Designing a nanobody against a phosphate-binding protein

A phenylalanine on a helix, with a leucine beside it and a tryptophan close by, marks this site on the phosphate ABC transporter substrate-binding protein of Rhodoferax sp. Loops carrying arginines, prolines and threonines border the patch. The binder is a 119-residue nanobody, numbered sequentially rather than by an antibody scheme. All structures and binding outcomes here are computed, not measured.

Target sequence: MTCMSRICIGLLTSLLALGSGHADVFVIASSDAPLQMVDIKDVQSLYMGRRRALKVGGQVQATDLPRNHPLRELFYTQLTGMSVAQVNSYWARLLFSGQSTPPITMADESNMAAYLKRTPSALGYASGPPAPSSGLKVVMVLKSASDATQGNAP

Starting nanobody: QVQLQESGGGLVQAGGSLRLSCAASGSISSLSLIGWYRQAPGKLRELVAAILSFAPDKYADSVKGRFTISRDNAKNTVYLQMNSLKAEDTAVYYCNAKLSYRNRLYDYWGQGTQVTVSS

Computed backbone of the complex, before any changes:
């Protein structure tokens, strides 16, 4: 009676191996930034325009990628659980009503990294950890869904 | 600061086409918004079309399917292609740009260009 269900489990394992390409998102800042580590609620508040400052580090300028960039979609999904369409609609409403300032949009990851290096008050994100001597540091890691299910690690 | 200069307005017959241009004094690639508003005599200024850095292009319902916004980042220029023009499209068209910088929203306007659609 139980023999038939074991075949389906084996196929599922193969599909998960093919999906091993999902990536963490690294929240980054200048190495000169006064921030050391930030929590997810602080980053959410900054990127959704509810806050413009942190207790440590003062004013923070959030930076973003263009609307069609795959890393941006991954970032907001992992940060907020919202779809990119929901995030875009939220920001359009606030922009047209004048209620908040959206993050500064950079042309790509390279442009964002360069901006962050010269702007200690700025916050951004990357698809991988910056090189140790790059002038950037990681202040939070947004784990992929598979990593998040191992919540007993840290 | 960003300075905006519109061009391409004029008189056109109903059903015709015009292309508006807005030249910016600096890079438009970092703007939160660049686009077009219009104001007819005795009416409030209204959005026509906008390119947003974070969302799909936005159009007023009254112009969807007839107007197309586009840009050339190398020339720092945004365009409004206006097709199938109607008398109610007669207005002064203003270029608008919004820049988010250091948690402030800067709002820039051109001087406007007249579009007149005759029936």
């Amino acid at each position: 009676m139980t023999c038939m269900s074991r075949i389906c489990i084996g196929l599922l394992t193969s599909l998960l191996a093919l999906g091993s390409g999902h990536a963490d998102v690294f929240v980054i800042a200048s190495s000169d930034a006064p921030l050391q580590m930030v929590d997810i609620k602080d980053v959410q508040s900054l990127y959704m325009g509810r806050r413009r400052a942190l207790k440590v580090g003062g004013q923070v300028q959030a930076t973003d990628l263009p609307r069609n960039h795959p890393l941006r979609e991954l970032f907001y999904t992992q940060l907020t659980g919202m779809s990119v369409a929901q995030v875009n609609s939220y920001w359009a409403r606030l922009l047209f009503s004048g209620q908040s300032t959206p993050p500064i949009t950079m042309a790509d990851e390279s442009n964002m990294a360069a901006y962050l290096k010269r702007t200690p008050s700025a916050l951004g994100y990357a698809s991988g950890p910056p090189a140790p001597s790059s002038g950037l540091k990681v202040v939070m890691v947004l784990k992929s869904a598979s990593d998040a299910t191992q919540g007993n690690a840290p | 600061q960003v300075q905006l200069q519109e061009s391409g307005g004029g008189l056109v017959q109903a059903g015709g086409s015009l292309r508006l241009s807005c030249a910016a004094s600096g890079s438009i690639s970092s703007l939160s918004l660049i686009g077009w508003y219009r104001q007819a005599p005795g009416k409030l200024r209204e959005l026509v079309a906008a390119i947003l850095s974070f969302a799909p292009d936005k159009y007023a319902d009254s112009v969807k399917g007839r107007f197309t916004i586009s840009r050339d980042n190398a020339k720092n220029t945004v365009y409004l292609q206006m097709n199938s023009l109607k008398a109610e499209d007669t207005a002064v068209y203003y270029c608008n740009a919004k820049l988010s910088y250091r948690n402030r929203l800067y709002d820039y306007w051109g001087q406007g260009t007249q579009v007149t659609v005759s029936s």

Each design is made from the best one so far, called the incumbent, and compared with it. Substitutions are always in the binder.

Q: In CDR1, S32 grazes target L95 and P102. In CDR2, L52 rests on target F96 and hydrogen-bonds through its backbone to target R67. What does S32D+L52V do to binding?

A: It impairs predicted binding, and no reliable pose emerges. Either a charge near nonpolar residues or a shorter reach toward F96 could be responsible.

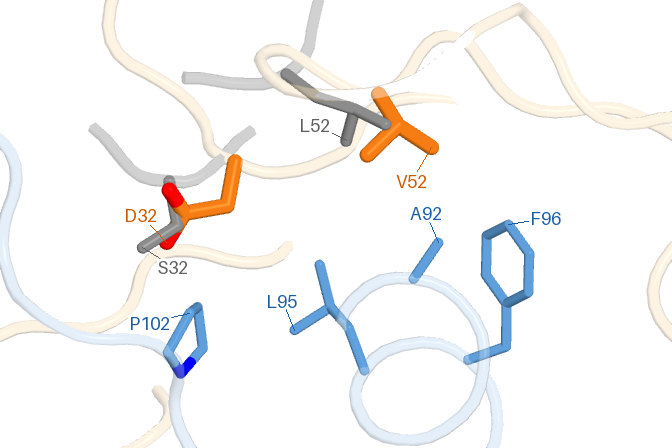
S32D+L52V near target A92, L95, F96 and P102, with old side chains gray, new ones orange and target residues blue. Throughout, dashed lines are the polar contacts of just the one model drawn; the text goes by what most predictions agree on, which may be fewer bonds.

Q: F54 in CDR2 nestles among target W91, A92, L95 and P102, while Y101 in CDR3 has no lasting contact. What happens in the F54Y+Y101F variant?

A: Predicted binding goes down, and the pose is uncertain. The nonpolar surroundings of position 54 may disfavor a hydroxyl, though this design cannot separate the substitutions.

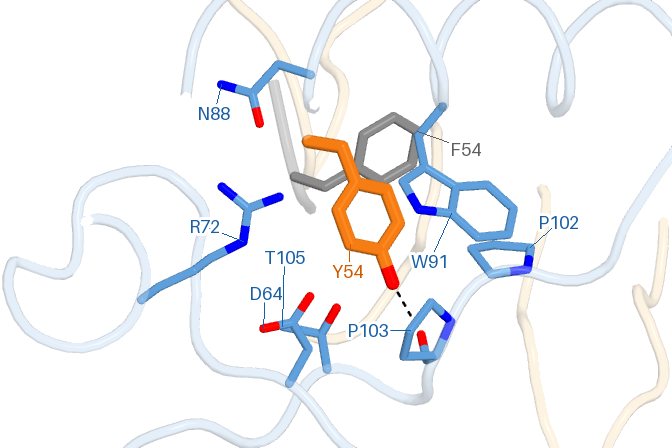
F54Y with target residues including N88, W91 and P102.

Q: S53 in CDR2 hydrogen-bonds to target T105. How does S53K alter the interaction?

A: The modelled interaction is diminished, with no dependable pose. Lysine may be too long to replace serine's bond.

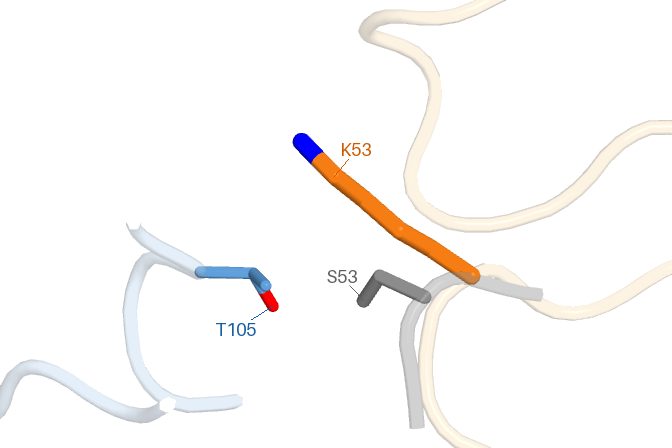
S53K beside target T105.

Q: D57 in CDR2 forms a salt bridge with target R67. What does D57E do?

A: It leaves predicted binding about unchanged, so the incumbent stays. E57 holds no steady contact, while binder S32 settles against target L95. The bridge may contribute little, or the new packing may offset its loss.

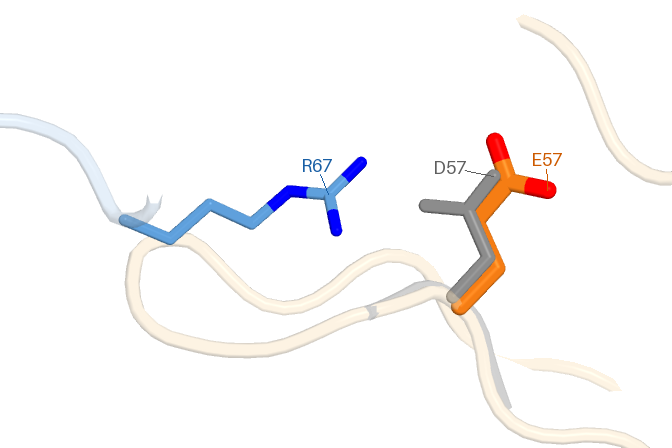
D57E beside target R67.

Q: What happens with S53G, which removes the side chain that bonds to target T105?

A: Binding is expected to drop, and the binder's placement is unclear. Glycine offers T105 no side chain and may also loosen the loop.

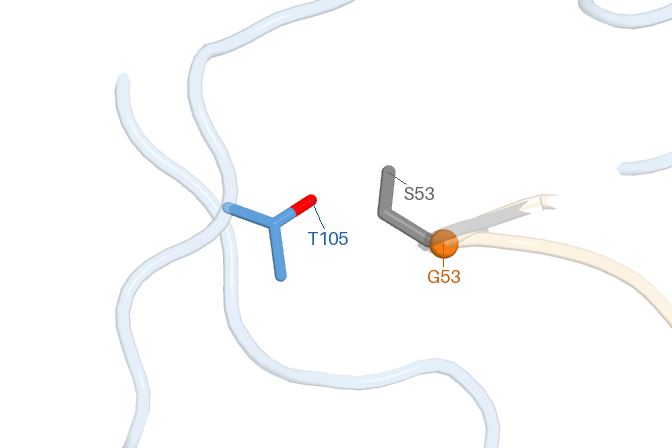
S53G beside target T105.

Q: S100 in CDR3 hydrogen-bonds to the backbone of target P102. How does S100E alter the interaction?

A: The computed interaction weakens, without a settled pose. Proline's backbone can only accept a hydrogen bond, so glutamate, also an acceptor, is probably a poor partner.

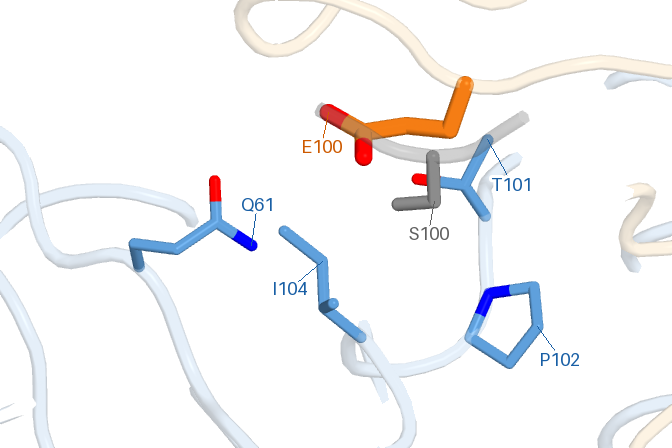
S100E with target Q61, T101, P102 and I104.

Q: What does S53I do, trading the hydroxyl that bonds to target T105 for a branched hydrocarbon?

A: It enhances predicted binding, and this design becomes the incumbent. I53 packs against T105. Threonine has a methyl group as well as a hydroxyl, and isoleucine plausibly covers that nonpolar face better than serine, glycine or a flexible, charged lysine.

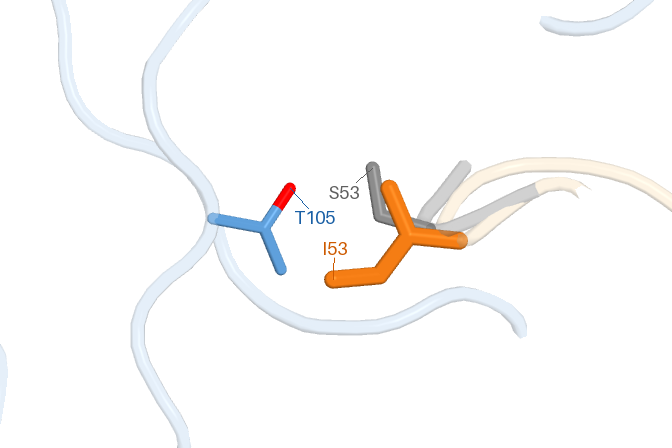
S53I beside target T105.

Q: Binder Y101 now brushes target Q61 and I104. What happens in the Y101E variant?

A: Predicted binding falls sharply, and no clear pose remains. Such light contacts do not explain so large a loss; the ring may help shape CDR3.

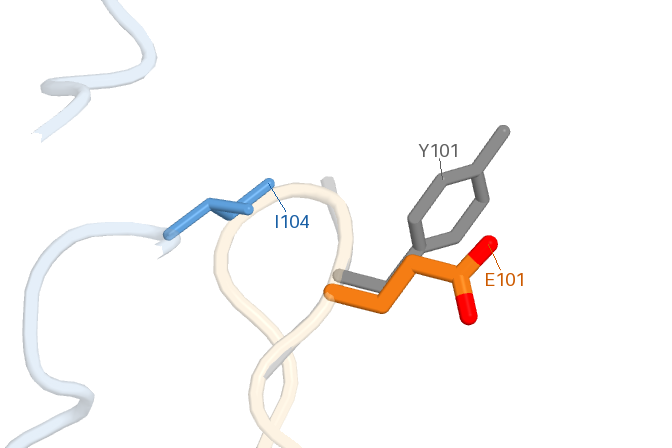
Y101E beside target I104.

Q: Binder S32 only skims target L95 and P102. How does S32F alter the interaction?

A: The modelled interaction is greatly diminished, with no trustworthy pose. Although the neighbors are nonpolar, a rigid ring may not fit between them.

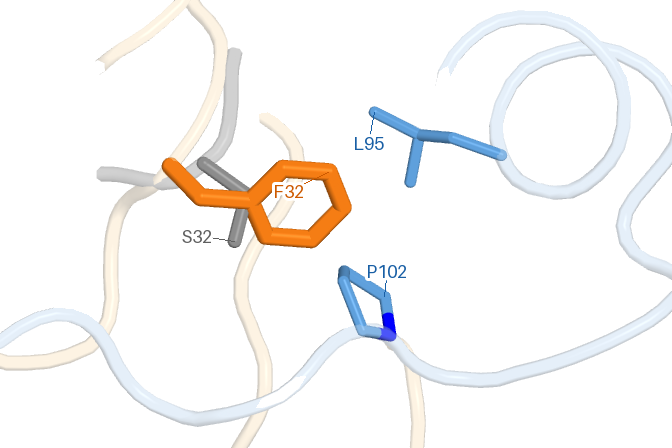
S32F laid onto the earlier design's pose, near target L95 and P102.

Q: N103 in CDR3 lies against target R52 and Q61 and bonds to both through its backbone, with further hydrogen bonds to target Q59 and the V60 backbone. Binder S32 still skims target L95 and P102. What does S32Q+N103L do?

A: It improves predicted binding, and both substitutions carry forward. Q32 packs against target L95 and P102 and hydrogen-bonds to the backbone of target P102 and P103. L103 lies across target R52, Q59, V60 and Q61. Meanwhile binder S100 leaves target P102 to bond with target T101, and binder R102 loses a backbone bond to target Q61. Glutamine's reach and leucine's nonpolar surface may both help, but neither can be credited alone.

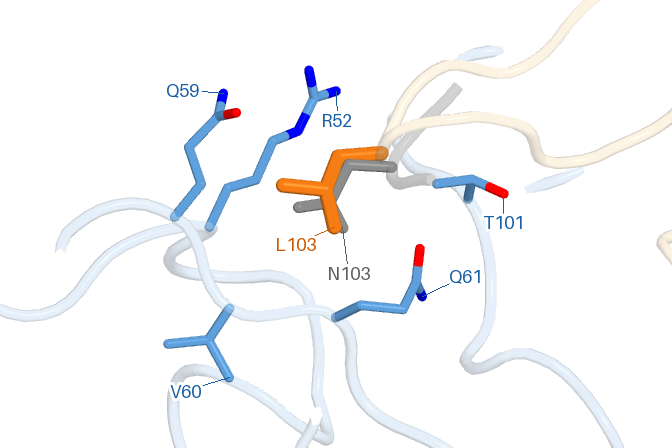
N103L with target R52, Q59, V60, Q61 and T101.

Q: Binder I53 rests on target T105, and K58 in CDR2 on target F96. What happens in the I53S+K58E variant?

A: Expected binding drops steeply, and the pose is unresolved. Restoring serine undoes an earlier gain, and glutamate may cover F96 less well than lysine's longer hydrocarbon stem, though its share is unknown.

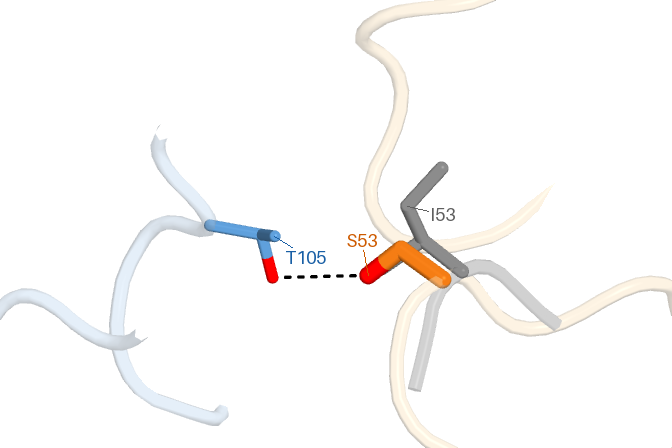
I53S beside target T105.

Q: S30 in CDR1 has no persistent contact with the target. How does S30N alter the interaction?

A: The predicted interaction is enhanced, and N30 joins the incumbent. It lies against target I104, probably because the larger side chain spans a gap that serine cannot.

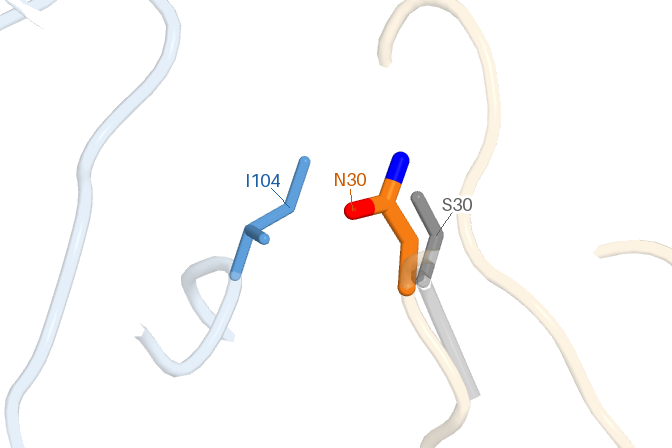
S30N beside target I104.

Q: Binder Q32 touches target L95 and P102 and bonds to the backbone of target P102 and P103. What does Q32D do?

A: It severely impairs computed binding, leaving no reliable pose. Aspartate is shorter and cannot donate hydrogen bonds to backbone carbonyls, which likely explains the loss. Its charge may also have hurt S32D+L52V.

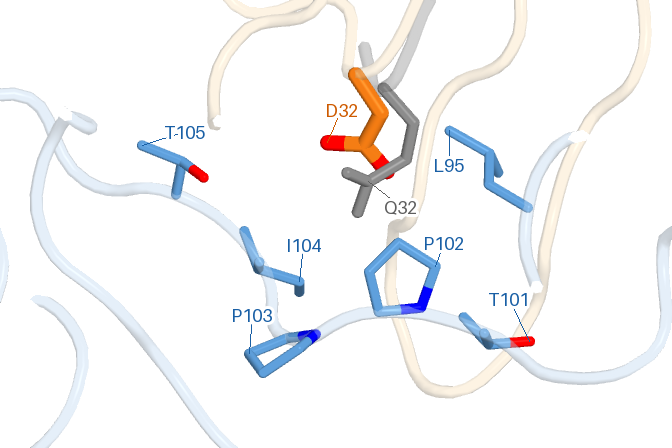
Q32D with target L95 and the loop from T101 to T105.

Q: Binder F54 still sits among target W91, A92, L95 and P102. What happens with F54Y alone?

A: Predicted binding goes far down, and the pose is uncertain. The only addition is a hydroxyl, which suggests that the pocket lacks either room or a suitable partner for it.

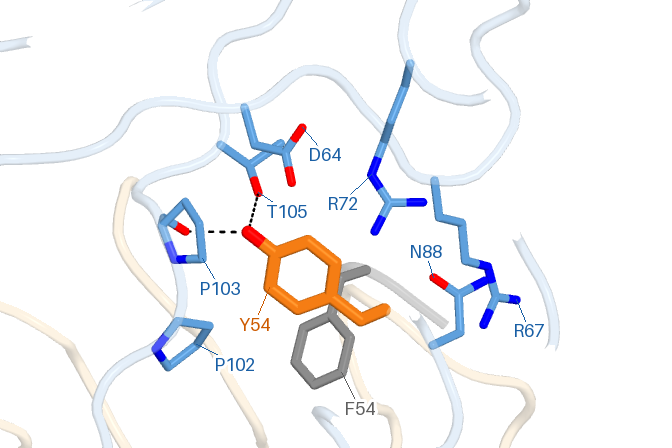
F54Y with target residues including D64, R72, N88 and P102.

Q: L33 in CDR1 presses on target L95 and F96, while L99 in CDR3 has no regular target contact. How does L33G+L99I alter the interaction?

A: The modelled interaction is enhanced, and both substitutions are kept. Neither new residue steadily touches the target, but binder A50 and K98 gain packing against target F96. Removing the leucine may let that ring settle closer to them, although an indirect effect of I99 is also possible.

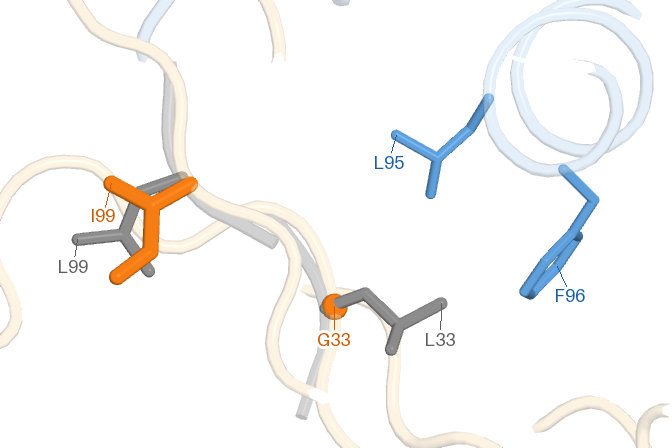
L33G+L99I with target L95 and F96.

Q: What does F54P do, replacing the ring held by target W91, A92, L95 and P102?

A: It greatly impairs predicted binding, with no dependable pose. Proline probably leaves much of the pocket empty and may distort CDR2.

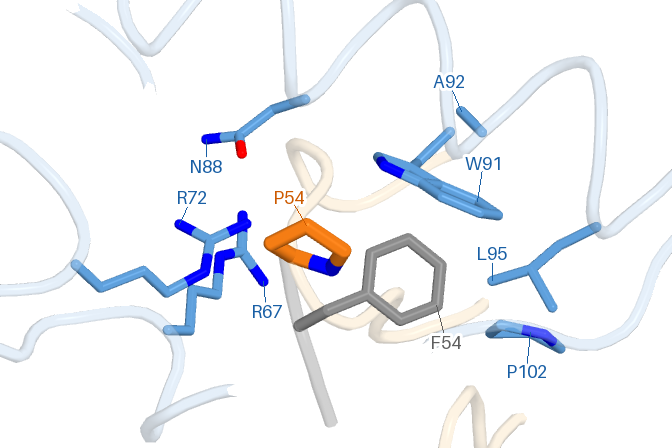
F54P with target residues including W91, A92, L95 and P102.

Q: Binder F54 occupies that same pocket, and D57 now only grazes target R67. What happens in the F54I+D57E variant?

A: Binding is predicted to fall sharply, and the placement is unclear. Since D57E was about neutral in an earlier background, F54I is the likelier cause: a branched side chain may not fill the space of a flat ring.

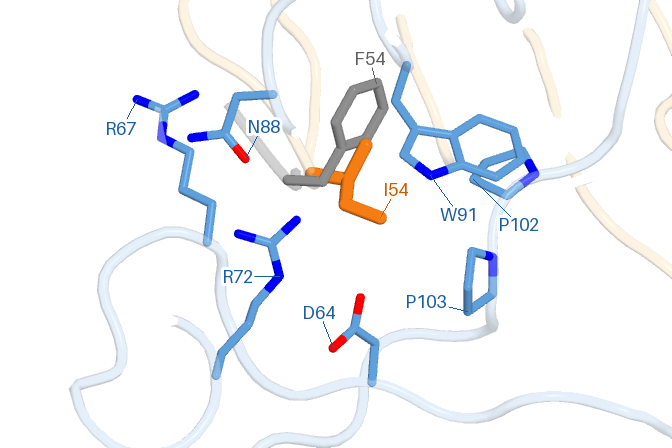
F54I with target residues including R67, N88, W91 and P102.

Q: Binder Q32 meets target L95, P102 and P103. A55 in CDR2 touches target N88 and bonds through its backbone to target R67. How does Q32Y+A55D alter the interaction?

A: The computed interaction is greatly diminished, without a settled pose. Tyrosine may crowd position 32, as phenylalanine seems to, but aspartate beside target N88 could also contribute.

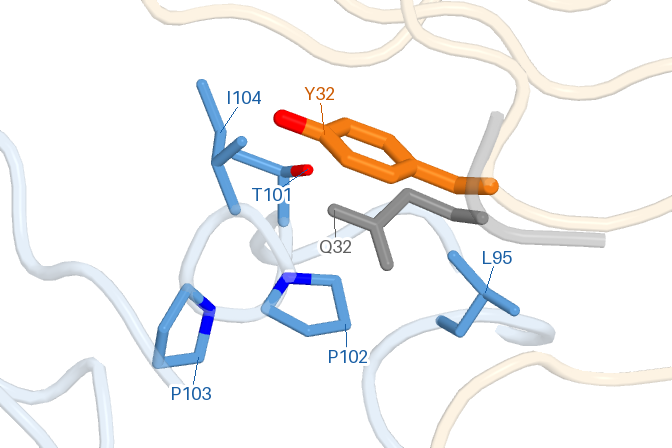
Q32Y laid onto the earlier design's pose, near target L95 and the loop from T101 to I104.

The best design overall is S30N+S32Q+L33G+S53I+L99I+N103L. It is predicted to bind far better than the start, with a confidently modelled interface.

Final nanobody: QVQLQESGGGLVQAGGSLRLSCAASGSISNLQGIGWYRQAPGKLRELVAAILIFAPDKYADSVKGRFTISRDNAKNTVYLQMNSLKAEDTAVYYCNAKISYRLRLYDYWGQGTQVTVSS

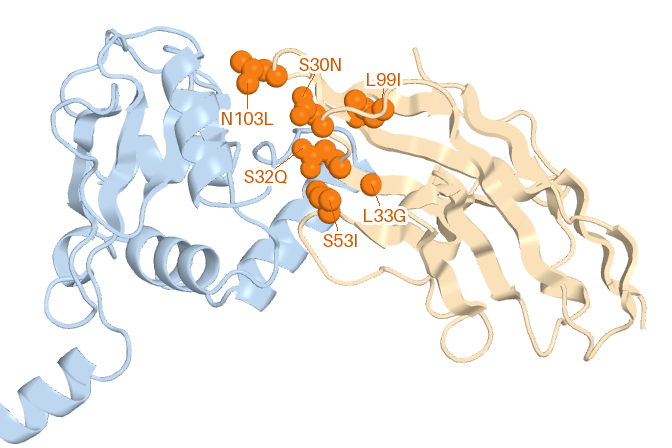
The final complex, with the target pale blue, the binder pale orange and side chains that differ from the start as orange spheres.

The predictions favor a binder that covers the target's nonpolar helix face and follows the neighboring proline-containing loop. Phenylalanine at binder position 54 suits the pocket of target W91, A92, L95 and P102 better than any replacement tried. Binder L47, A50, L52, K58 and K98 surround target F96, while binder K98 and L105 cover target L95. Glycine at 33 is favored here, at least together with isoleucine at 99.

Along the loop, the predictions favor a slender hydrogen-bond donor, glutamine, at binder position 32, a branched nonpolar residue at 53 against target T105, asparagine at 30 against target I104, and serine at 100 beside target T101. Leucine at 103 lies against target Q59 and Q61, though it is introduced only alongside Q32.

They disfavor aspartate or an aromatic ring at binder position 32, lysine or glycine at 53, tyrosine, proline and probably isoleucine at 54, and glutamate at 100 or 101. No design that introduces an acidic residue improves predicted binding, even with target arginines nearby, so close packing and well-placed donors appear to matter more here than added negative charge.